# Designing a nanobody against a GatB/Yqey domain protein

The target, a GatB/Yqey domain protein from the Microgenomates group: MIAKTLQTKIGEAMKAHDETRTSTLRLLLSAFNYEQINKQHDLTEEEELAVIRREAKKRKEAVEMYKGAGADDRATKEEAELAILQEYLPPEMGEEELAKIIDEAFTQRKSSRIC

The starting nanobody, numbered sequentially along its chain: QVQLVESGGGLAQAGGSLRLSCAASGRTSSSYAMAWFRQPPGKEREFVAAGDWSYGEIYYADSVKGRFTISRDNAKNTVYLQMNSLKPEDTAVYYCAATELLVGVGESFYDYWGQGTQVTVSS

Structure prediction before any mutation:
């Protein structure tokens, strides 16, 4: 389970004084804990990967927002967090596949709005 | 090694209250995450509440949120579970658990376990 690995990895990051990694992995562990409460069972590896992908998507969206606003220092911070989360994902999905998932989510929201 | 002893269990009426205590002894550091789990009759053990007071992270199962409160008395090295508005479905053996690592919701996060204390809530 990735969640058990995070306890050790956070300890290692704290000892290394890697503040960005420590805070990023602590937020991920918190996301796992809340997901497990919601699901009411231990997370499967598939469910753990889904949480990591969701957290990574938040950072990707934040990078785009900050770059669009000219807040390059904040965008750089989000990119560093994203890179750390991506270490726990299988070889990265093609950009086309990820864009398709995002487009489907936006299409559903726009359909509701049209009504 | 850390040793955990639960106390405060017993019989309560629906709508009543109980407070469980978990005393930790042995080699205790300043940063322990502590949790409560329970095993209802004929069911698997389930998460109730957990806390890490060094980082201020506290978690509750949805079934107890708003009714149960986990707290810690560092001076006495004791963790409490205040159980208010008790329901018959809260009937279970309650276990205290601890880890020297970070707080988690799953049983696999915890290295040290108490023997459990029975809580029975009658209708």
């Amino acid at each position: 389970m990735i969640a058990k690995t995070l306890q050790t990895k956070i300890g290692e990051a704290m000892k290394a004084h890697d503040e960005t990694r420590t805070s990023t992995l602590r937020l991920l562990l918190s996301a796992f804990n809340y997901e497990q409460i919601n699901k009411q069972h231990d997370l499967t590896e598939e469910e753990e990967l889904a949480v990591i992908r969701r957290e990574a998507k938040k950072r990707k969206e934040a990078v785009e927002m900050y770059k669009g606003a000219g807040a390059d220092d904040r965008a750089t911070k989000e990119e560093a967090e994203l890179a750390i989360l991506q270490e726990y994902l299988p070889p990265e999905m093609g950009e086309e596949e990820l864009a398709k998932i995002i487009d489907e989510a936006f299409t559903q929201r726009k359909s509701s709005r049209i009504c | 090694q850390v040793q955990l002893v639960e106390s405060g269990g017993g019989l309560a009426q629906a709508g009543g209250s109980l407070r469980l205590s978990c005393a930790a002894s042995g080699r205790t550091s300043s940063s322990y995450a502590m949790a409560w789990f329970r095993q209802p009759p004929g069911k698997e053990r389930e998460f109730v509440a957990a806390g890490d007071w060094s980082y201020g992270e506290i978690y509750y199962a949805d079934s107890v949120k708003g009714r149960f409160t986990i707290s810690r008395d560092n001076a006495k090295n004791t963790v409490y579970l205040q159980m208010n508005s008790l329901k018959p479905e809260d009937t279970a053996v309650y276990y205290c658990a601890a880890t020297e690592l970070l707080v988690g919701v799953g049983e696999s996060f915890y290295d040290y376990w108490g023997q459990g204390t029975q809580v029975t809530v009658s209708s």

All structures and binding outcomes here are computed predictions, not laboratory measurements.

## Round 1

Does swapping the binder's tyrosine 55 to arginine and tyrosine 59 to threonine improve predicted binding? No, it makes it far worse.

In CDR2, Tyr55 lies against the target's Arg26, while Tyr59 hydrogen-bonds to the target's Ser30 and rests on Asn33, Tyr34 and Ile37. The variant has no reliable pose. Arginine may repel Arg26, and threonine is probably too short to replace the ring.

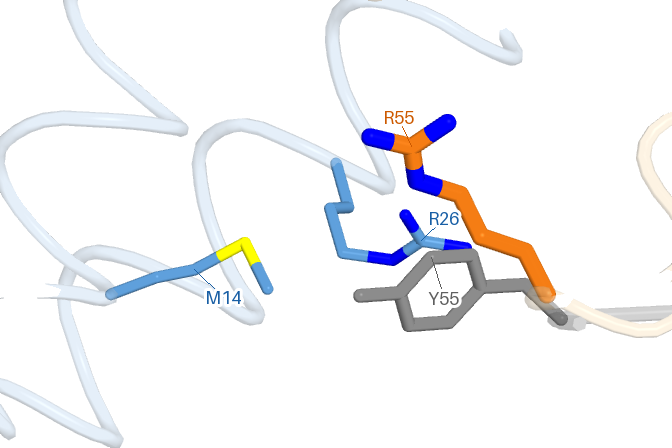
Tyrosine 55 to arginine, laid onto the earlier pose near Met14 and Arg26, with the old side chain gray, the new one orange and target residues blue. The close-ups each come from a single predicted structure, whose polar contacts are dashed; the discussion ignores those that don't recur across predictions.

## Round 2

Is glutamate 57 to glutamine, with tyrosine 59 to isoleucine, predicted to improve on the current lead, still the starting design? No, it is a large step backward.

Glu57 in CDR2 forms a salt bridge with the target's Arg26. Glutamine lacks that charge, and isoleucine lacks Tyr59's ring and hydroxyl. Either loss could explain why no convincing pose emerges.

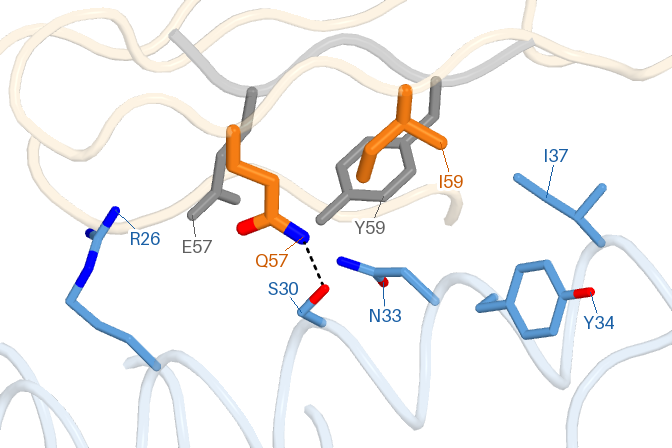
Both swaps beside the target's Arg26, Ser30 and Tyr34.

## Round 3

Would threonine 99 to glycine and valine 103 to isoleucine make modelled binding worse or better? Worse.

In CDR3, Thr99 only grazes the target's Gln7, and Val103 bonds to the target's Asn33 through its backbone. Neither contact explains the uncertain pose, though glycine might loosen the loop.

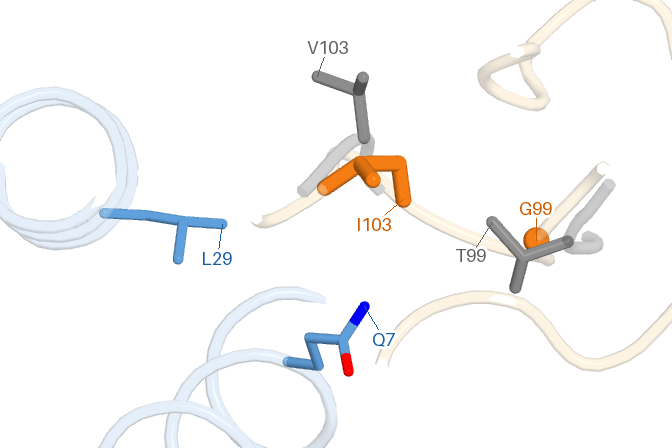
Both swaps near the target's Gln7 and Leu29.

## Round 4

Does tyrosine 55 to tryptophan, with phenylalanine 109 to tryptophan, at least match the current lead? Yes, it is predicted to surpass it, and both swaps carry forward.

Trp55 keeps the target's Arg26 and also reaches Met14. In CDR3, Trp109 adds the target's Lys4 to phenylalanine's contacts with Ala3, Gln7 and Leu29. The larger rings plausibly cover more helix surface. Meanwhile Tyr59 gains a hydrogen bond to the target's Asn33, and the binder's Val105 loses one.

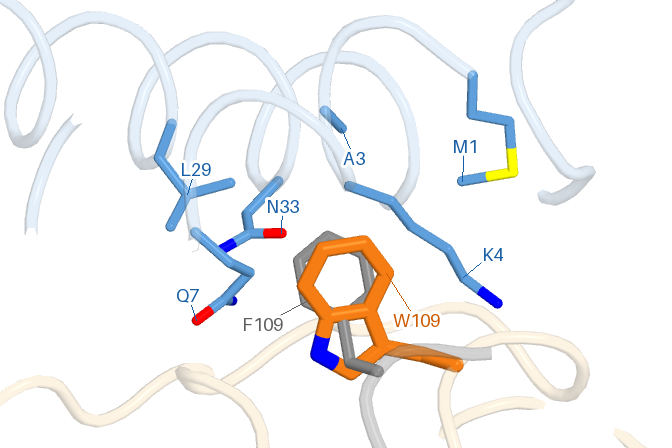
Phenylalanine 109 to tryptophan beside the target's Ala3, Lys4, Gln7 and Leu29.

## Round 5

If the binder carried leucine 101 to tryptophan and glycine 106 to serine, would predicted binding strengthen? Yes, and this becomes the current lead.

Leu101 rests on the target's Gln7, whereas tryptophan extends to the nonpolar Met14 too. Gly106 merely brushes the target's Gln36 and Asp42, but serine's hydroxyl hydrogen-bonds to Asp42. Either CDR3 swap could supply the gain.

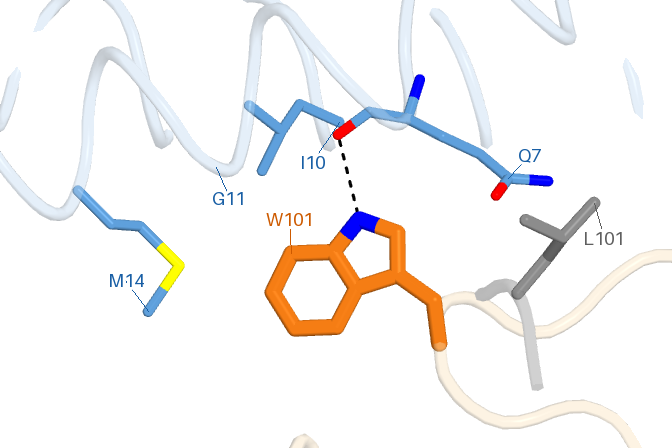
Leucine 101 to tryptophan near the target's Gln7, Ile10, Gly11 and Met14.

## Round 6

Do isoleucine 58 to valine and tyrosine 59 to aspartate improve modelled binding? No, it becomes much worse.

Ile58 hardly meets the target's Tyr34, so suspicion falls on Tyr59. A short, charged aspartate seems ill suited to covering the target's Tyr34 and Ile37, and no dependable pose is found.

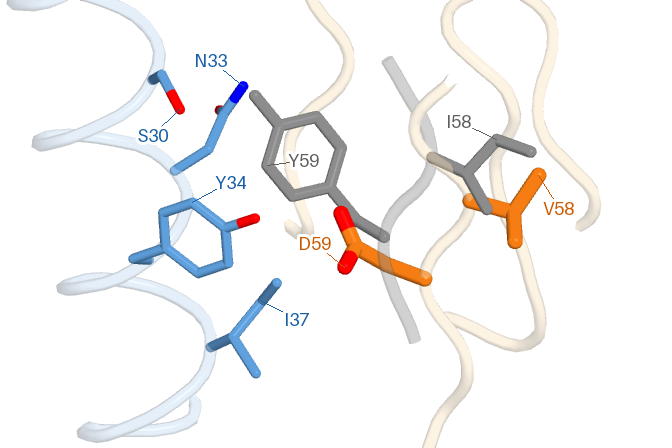
Both swaps near the target's Ser30, Asn33, Tyr34 and Ile37.

## Round 7

Is tryptophan 101 to threonine, with leucine 102 to histidine, a predicted improvement? No, it is a major setback.

Thr101 hydrogen-bonds to the target's Gln7 but no longer reaches Met14. Leu102 nestles against the target's Gln7, Ile10 and Leu29, of which histidine keeps only Ile10. Trp109 also slips off the target's Lys4. One new hydrogen bond apparently cannot repay the lost packing.

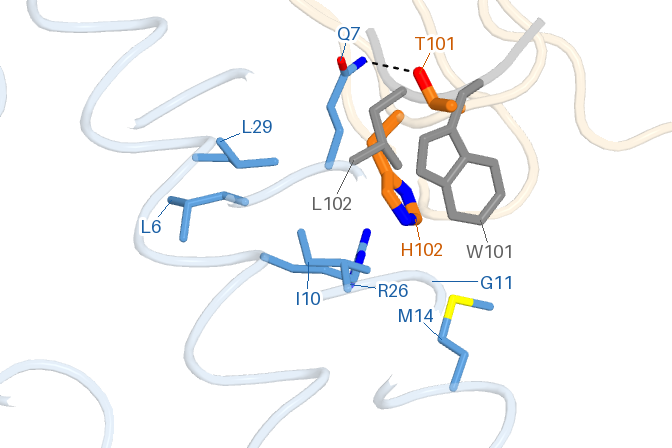
Both swaps near the target's Gln7, Ile10, Met14 and Leu29.

## Round 8

Would leucine 102 to glutamate and valine 105 to threonine help or hurt predicted binding? They hurt it badly.

Glu102 gains a salt bridge with the target's Arg26, but Glu57 loses its own, and Trp55 leaves the target's Met14. Thr105 trades valine's packing on the target's Gln36 for a hydrogen bond and regains the backbone bond to Asn33. Placing a charge against the target's hydrophobic Ile10 and Leu29 may cost more than these bonds return.

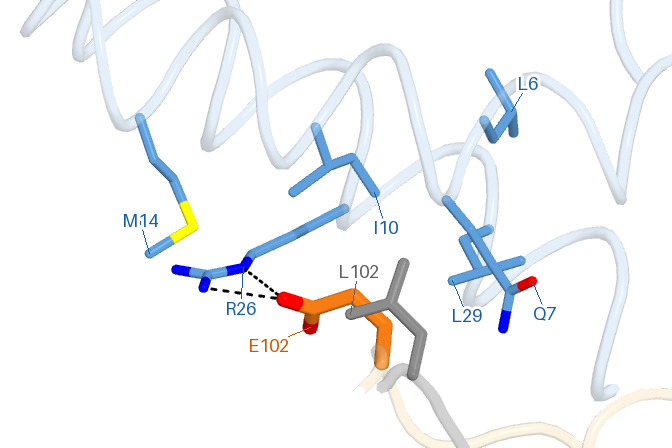
Leucine 102 to glutamate near the target's Ile10, Arg26 and Leu29.

## Round 9

Does tyrosine 59 to asparagine, with valine 103 to glutamine, hold level with the current lead? No, the prediction falls far short.

No trustworthy pose remains. Asparagine can hydrogen-bond, but probably cannot span the target's helix from Ser30 to Ile37 as tyrosine does. Glutamine might also disturb the backbone bond from position 103 to the target's Asn33.

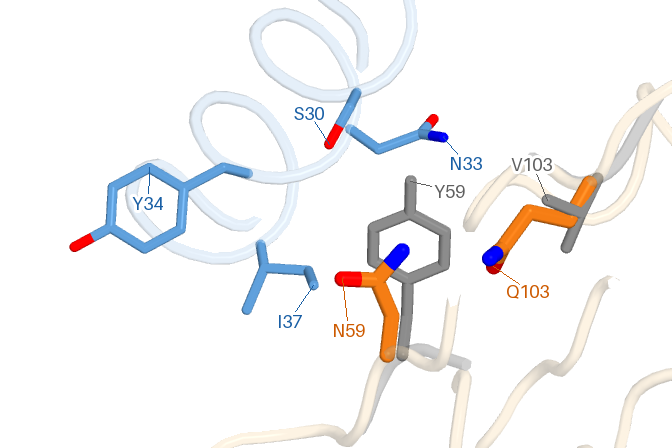
Both swaps near the target's Ser30, Asn33, Tyr34 and Ile37.

## Round 10

With tryptophan 101 to histidine and tryptophan 109 to histidine, would modelled binding get stronger? No, it weakens sharply.

The tryptophans cover the target's first helix from Ala3 to Met14, plus Leu29. Histidine's smaller, more polar ring likely covers this surface poorly, and the variant cannot be placed with confidence.

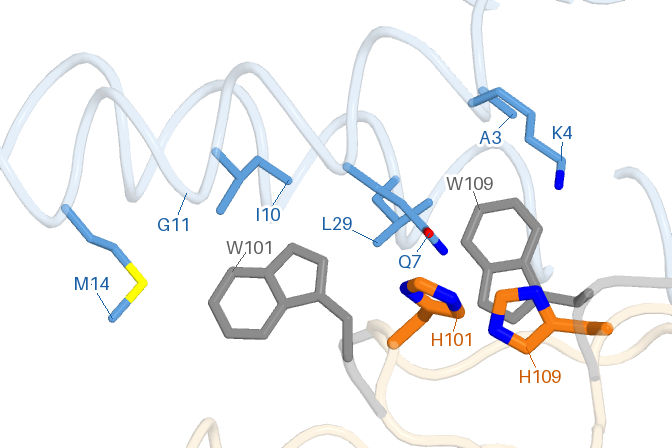
Both histidine swaps near the target's Ala3, Gln7, Met14 and Leu29.

## Round 11

Do leucine 102 to phenylalanine and serine 106 to aspartate improve predicted binding? No, they make it far worse.

A rigid ring may not fit where leucine meets the target's Ile10 and Leu29. Aspartate, meanwhile, would face the target's like-charged Asp42, serine's former partner. Without a credible pose, both explanations remain guesses.

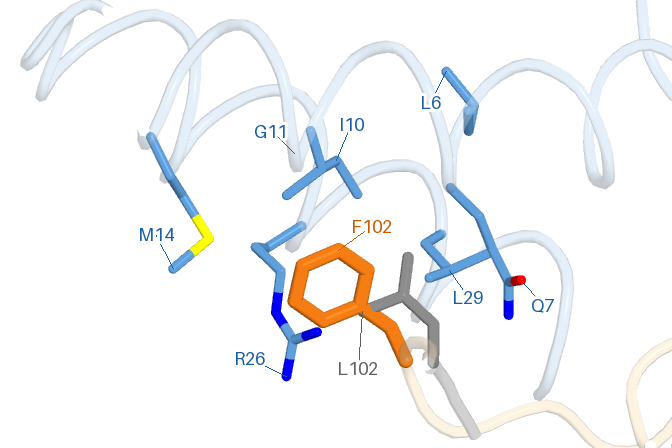
Leucine 102 to phenylalanine near the target's Gln7, Ile10 and Leu29.

## Round 12

Is isoleucine 58 to leucine, with glycine 104 to glutamine, predicted to beat the current lead? No, they are roughly equal, and neither swap is kept.

Leu58 skims the target's Tyr34 just as isoleucine does. Glycine brushes the target's Asn33, and Gln104 adds only glancing contact with Gln7, Leu29 and Gln36. Val105 recovers its backbone bond to the target's Asn33, without evident benefit.

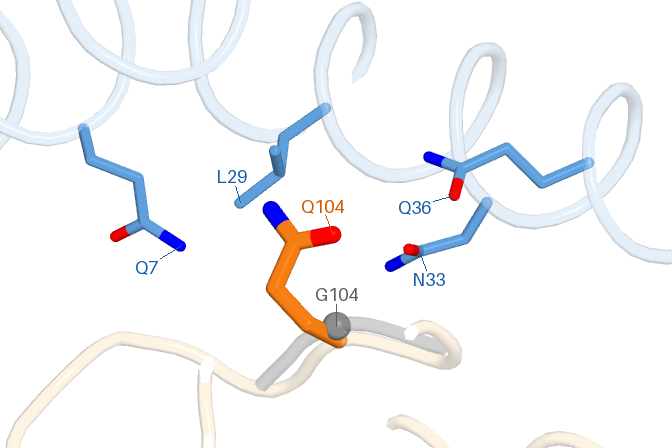
Glycine 104 to glutamine near the target's Gln7, Leu29, Asn33 and Gln36.

## Round 13

Would threonine 99 to isoleucine and leucine 102 to methionine leave modelled binding worse or better? Better, and the pair joins the current lead.

Ile99 settles on the target's Gln7, where threonine has no lasting contact. Met102 keeps the target's Gln7 and Leu29 and exchanges Ile10 for Lys4, perhaps because its flexible, nonpolar chain adapts to the site.

The wider interface shifts too. The binder's Asp52 pairs with the target's Arg26, and the backbones of Glu100 and Val105 bond to the target's Gln7 and Asn33, respectively. The binder's Phe47 and Tyr59 release the target's Ile37, and Tyr59 loses its bond to Ser30.

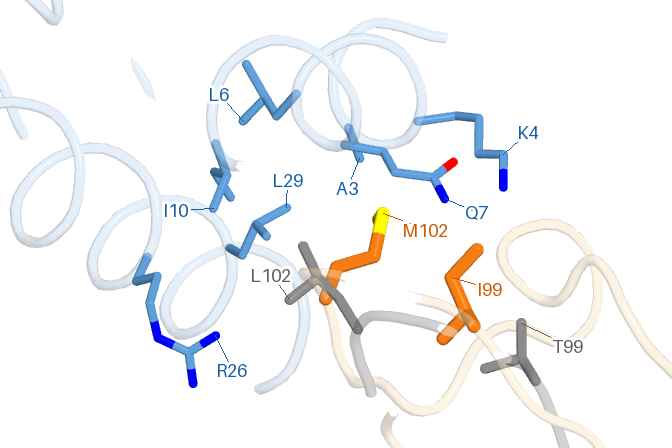
Both swaps near the target's Lys4, Gln7, Ile10 and Leu29.

## Round 14

Does glycine 104 to aspartate, with serine 108 to threonine, keep pace with the current lead? No, it is predicted to fall well behind.

Gly104 barely reaches the target's Asn33, and Ser108 only skirts the target's Met1, Lys4 and Asp42. Such light contacts do not explain the loss of a reliable pose. Since glutamine is tolerated at 104, aspartate's charge is one suspect.

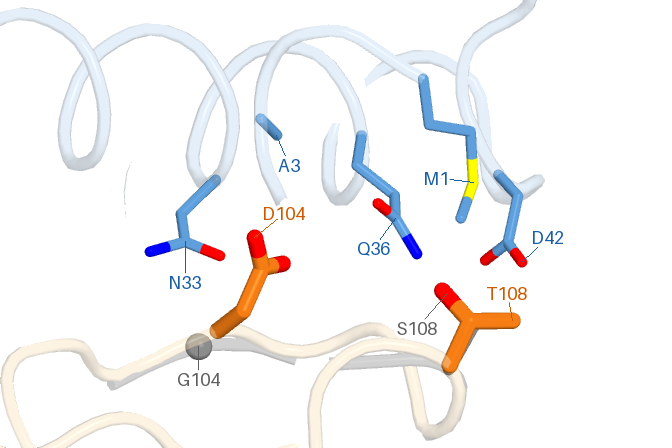
Both swaps laid onto the earlier pose, near the target's Met1, Asn33, Gln36 and Asp42.

## Round 15

If the binder carried valine 103 to isoleucine and serine 106 to glycine, would predicted binding strengthen? No, it would weaken greatly.

Ile103 retains the backbone bond to the target's Asn33, but glycine forfeits the hydrogen bond to Asp42. Tyr59 and Val105 lose their bonds to the target's Asn33, and Ile99 leaves Gln7. Phe47 and Tyr59 recover contacts with the target's Ile37 and Ser30, respectively, which seems poor compensation.

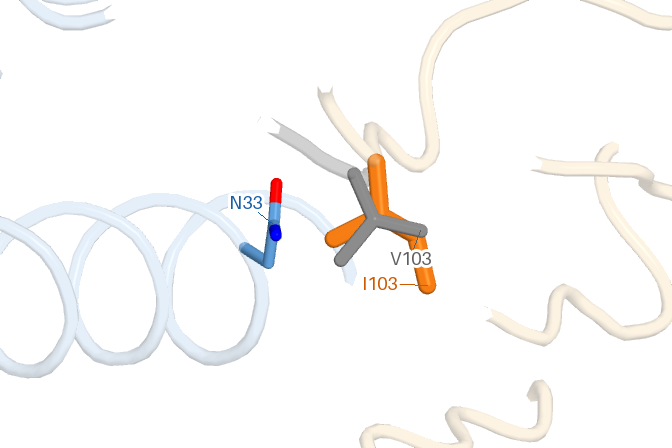
Valine 103 to isoleucine beside the target's Asn33.

## Round 16

Do tryptophan 109 to phenylalanine and aspartate 111 to glutamate improve modelled binding? No, it gets much worse.

Phenylalanine stays by the target's Ala3 and Lys4 but loses tryptophan's contacts with Leu29, Phe32 and Asn33. Asp111 in CDR3 forms a salt bridge with the target's Lys4 and a hydrogen bond with Gln7, while the longer glutamate holds neither. The Asp52 salt bridge also disappears. Side-chain length and size seem to matter even when the chemistry is conserved.

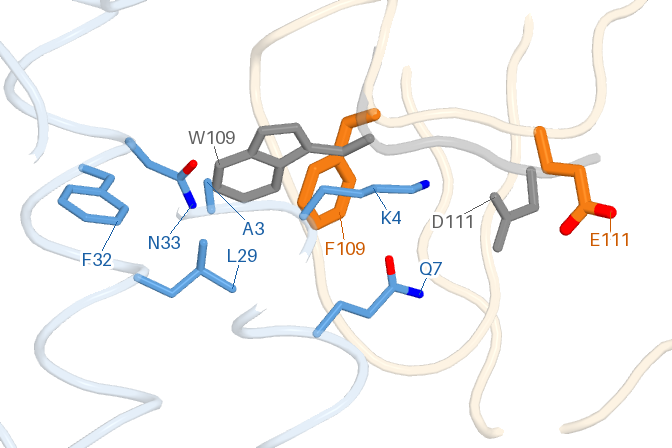
Both swaps near the target's Lys4, Gln7, Leu29 and Phe32.

## What the target wants

The best design comes from round 13: QVQLVESGGGLAQAGGSLRLSCAASGRTSSSYAMAWFRQPPGKEREFVAAGDWSWGEIYYADSVKGRFTISRDNAKNTVYLQMNSLKPEDTAVYYCAAIEWMVGVSESWYDYWGQGTQVTVSS

It carries Trp55, Ile99, Trp101, Met102, Ser106 and Trp109, has a confidently modelled interface, and is predicted to bind far better than the start.

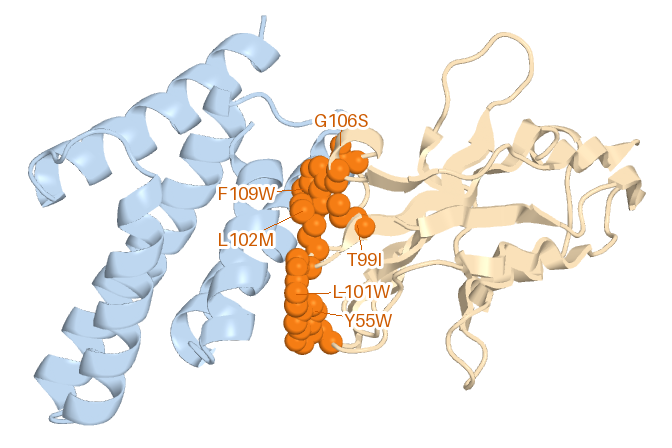
The final complex, with the target pale blue, the binder pale orange and the changed side chains as orange spheres.

Every round changes two residues, so preferences at single positions are inferences. The predictions favor tryptophans at binder positions 55, 101 and 109, covering the target's Met14, Gln7 and Leu29. They also favor nonpolar packing from Ile99 and Val105, and a flexible, nonpolar chain such as methionine at 102.

Around that core, they favor Asp52 and Glu57 facing the target's Arg26, Asp111 facing its Lys4, and a hydroxyl at 106 for its Asp42. Tyr59 and the backbones of Val103 and Val105 hold the target's Asn33.

The predictions argue against smaller residues at 59, 101 or 109, rings or charge at 102, and replacing Val103. They also discourage arginine at 55 and aspartate at 104 or 106. Extra polar bonds appear to be a poor bargain when they cost nonpolar packing.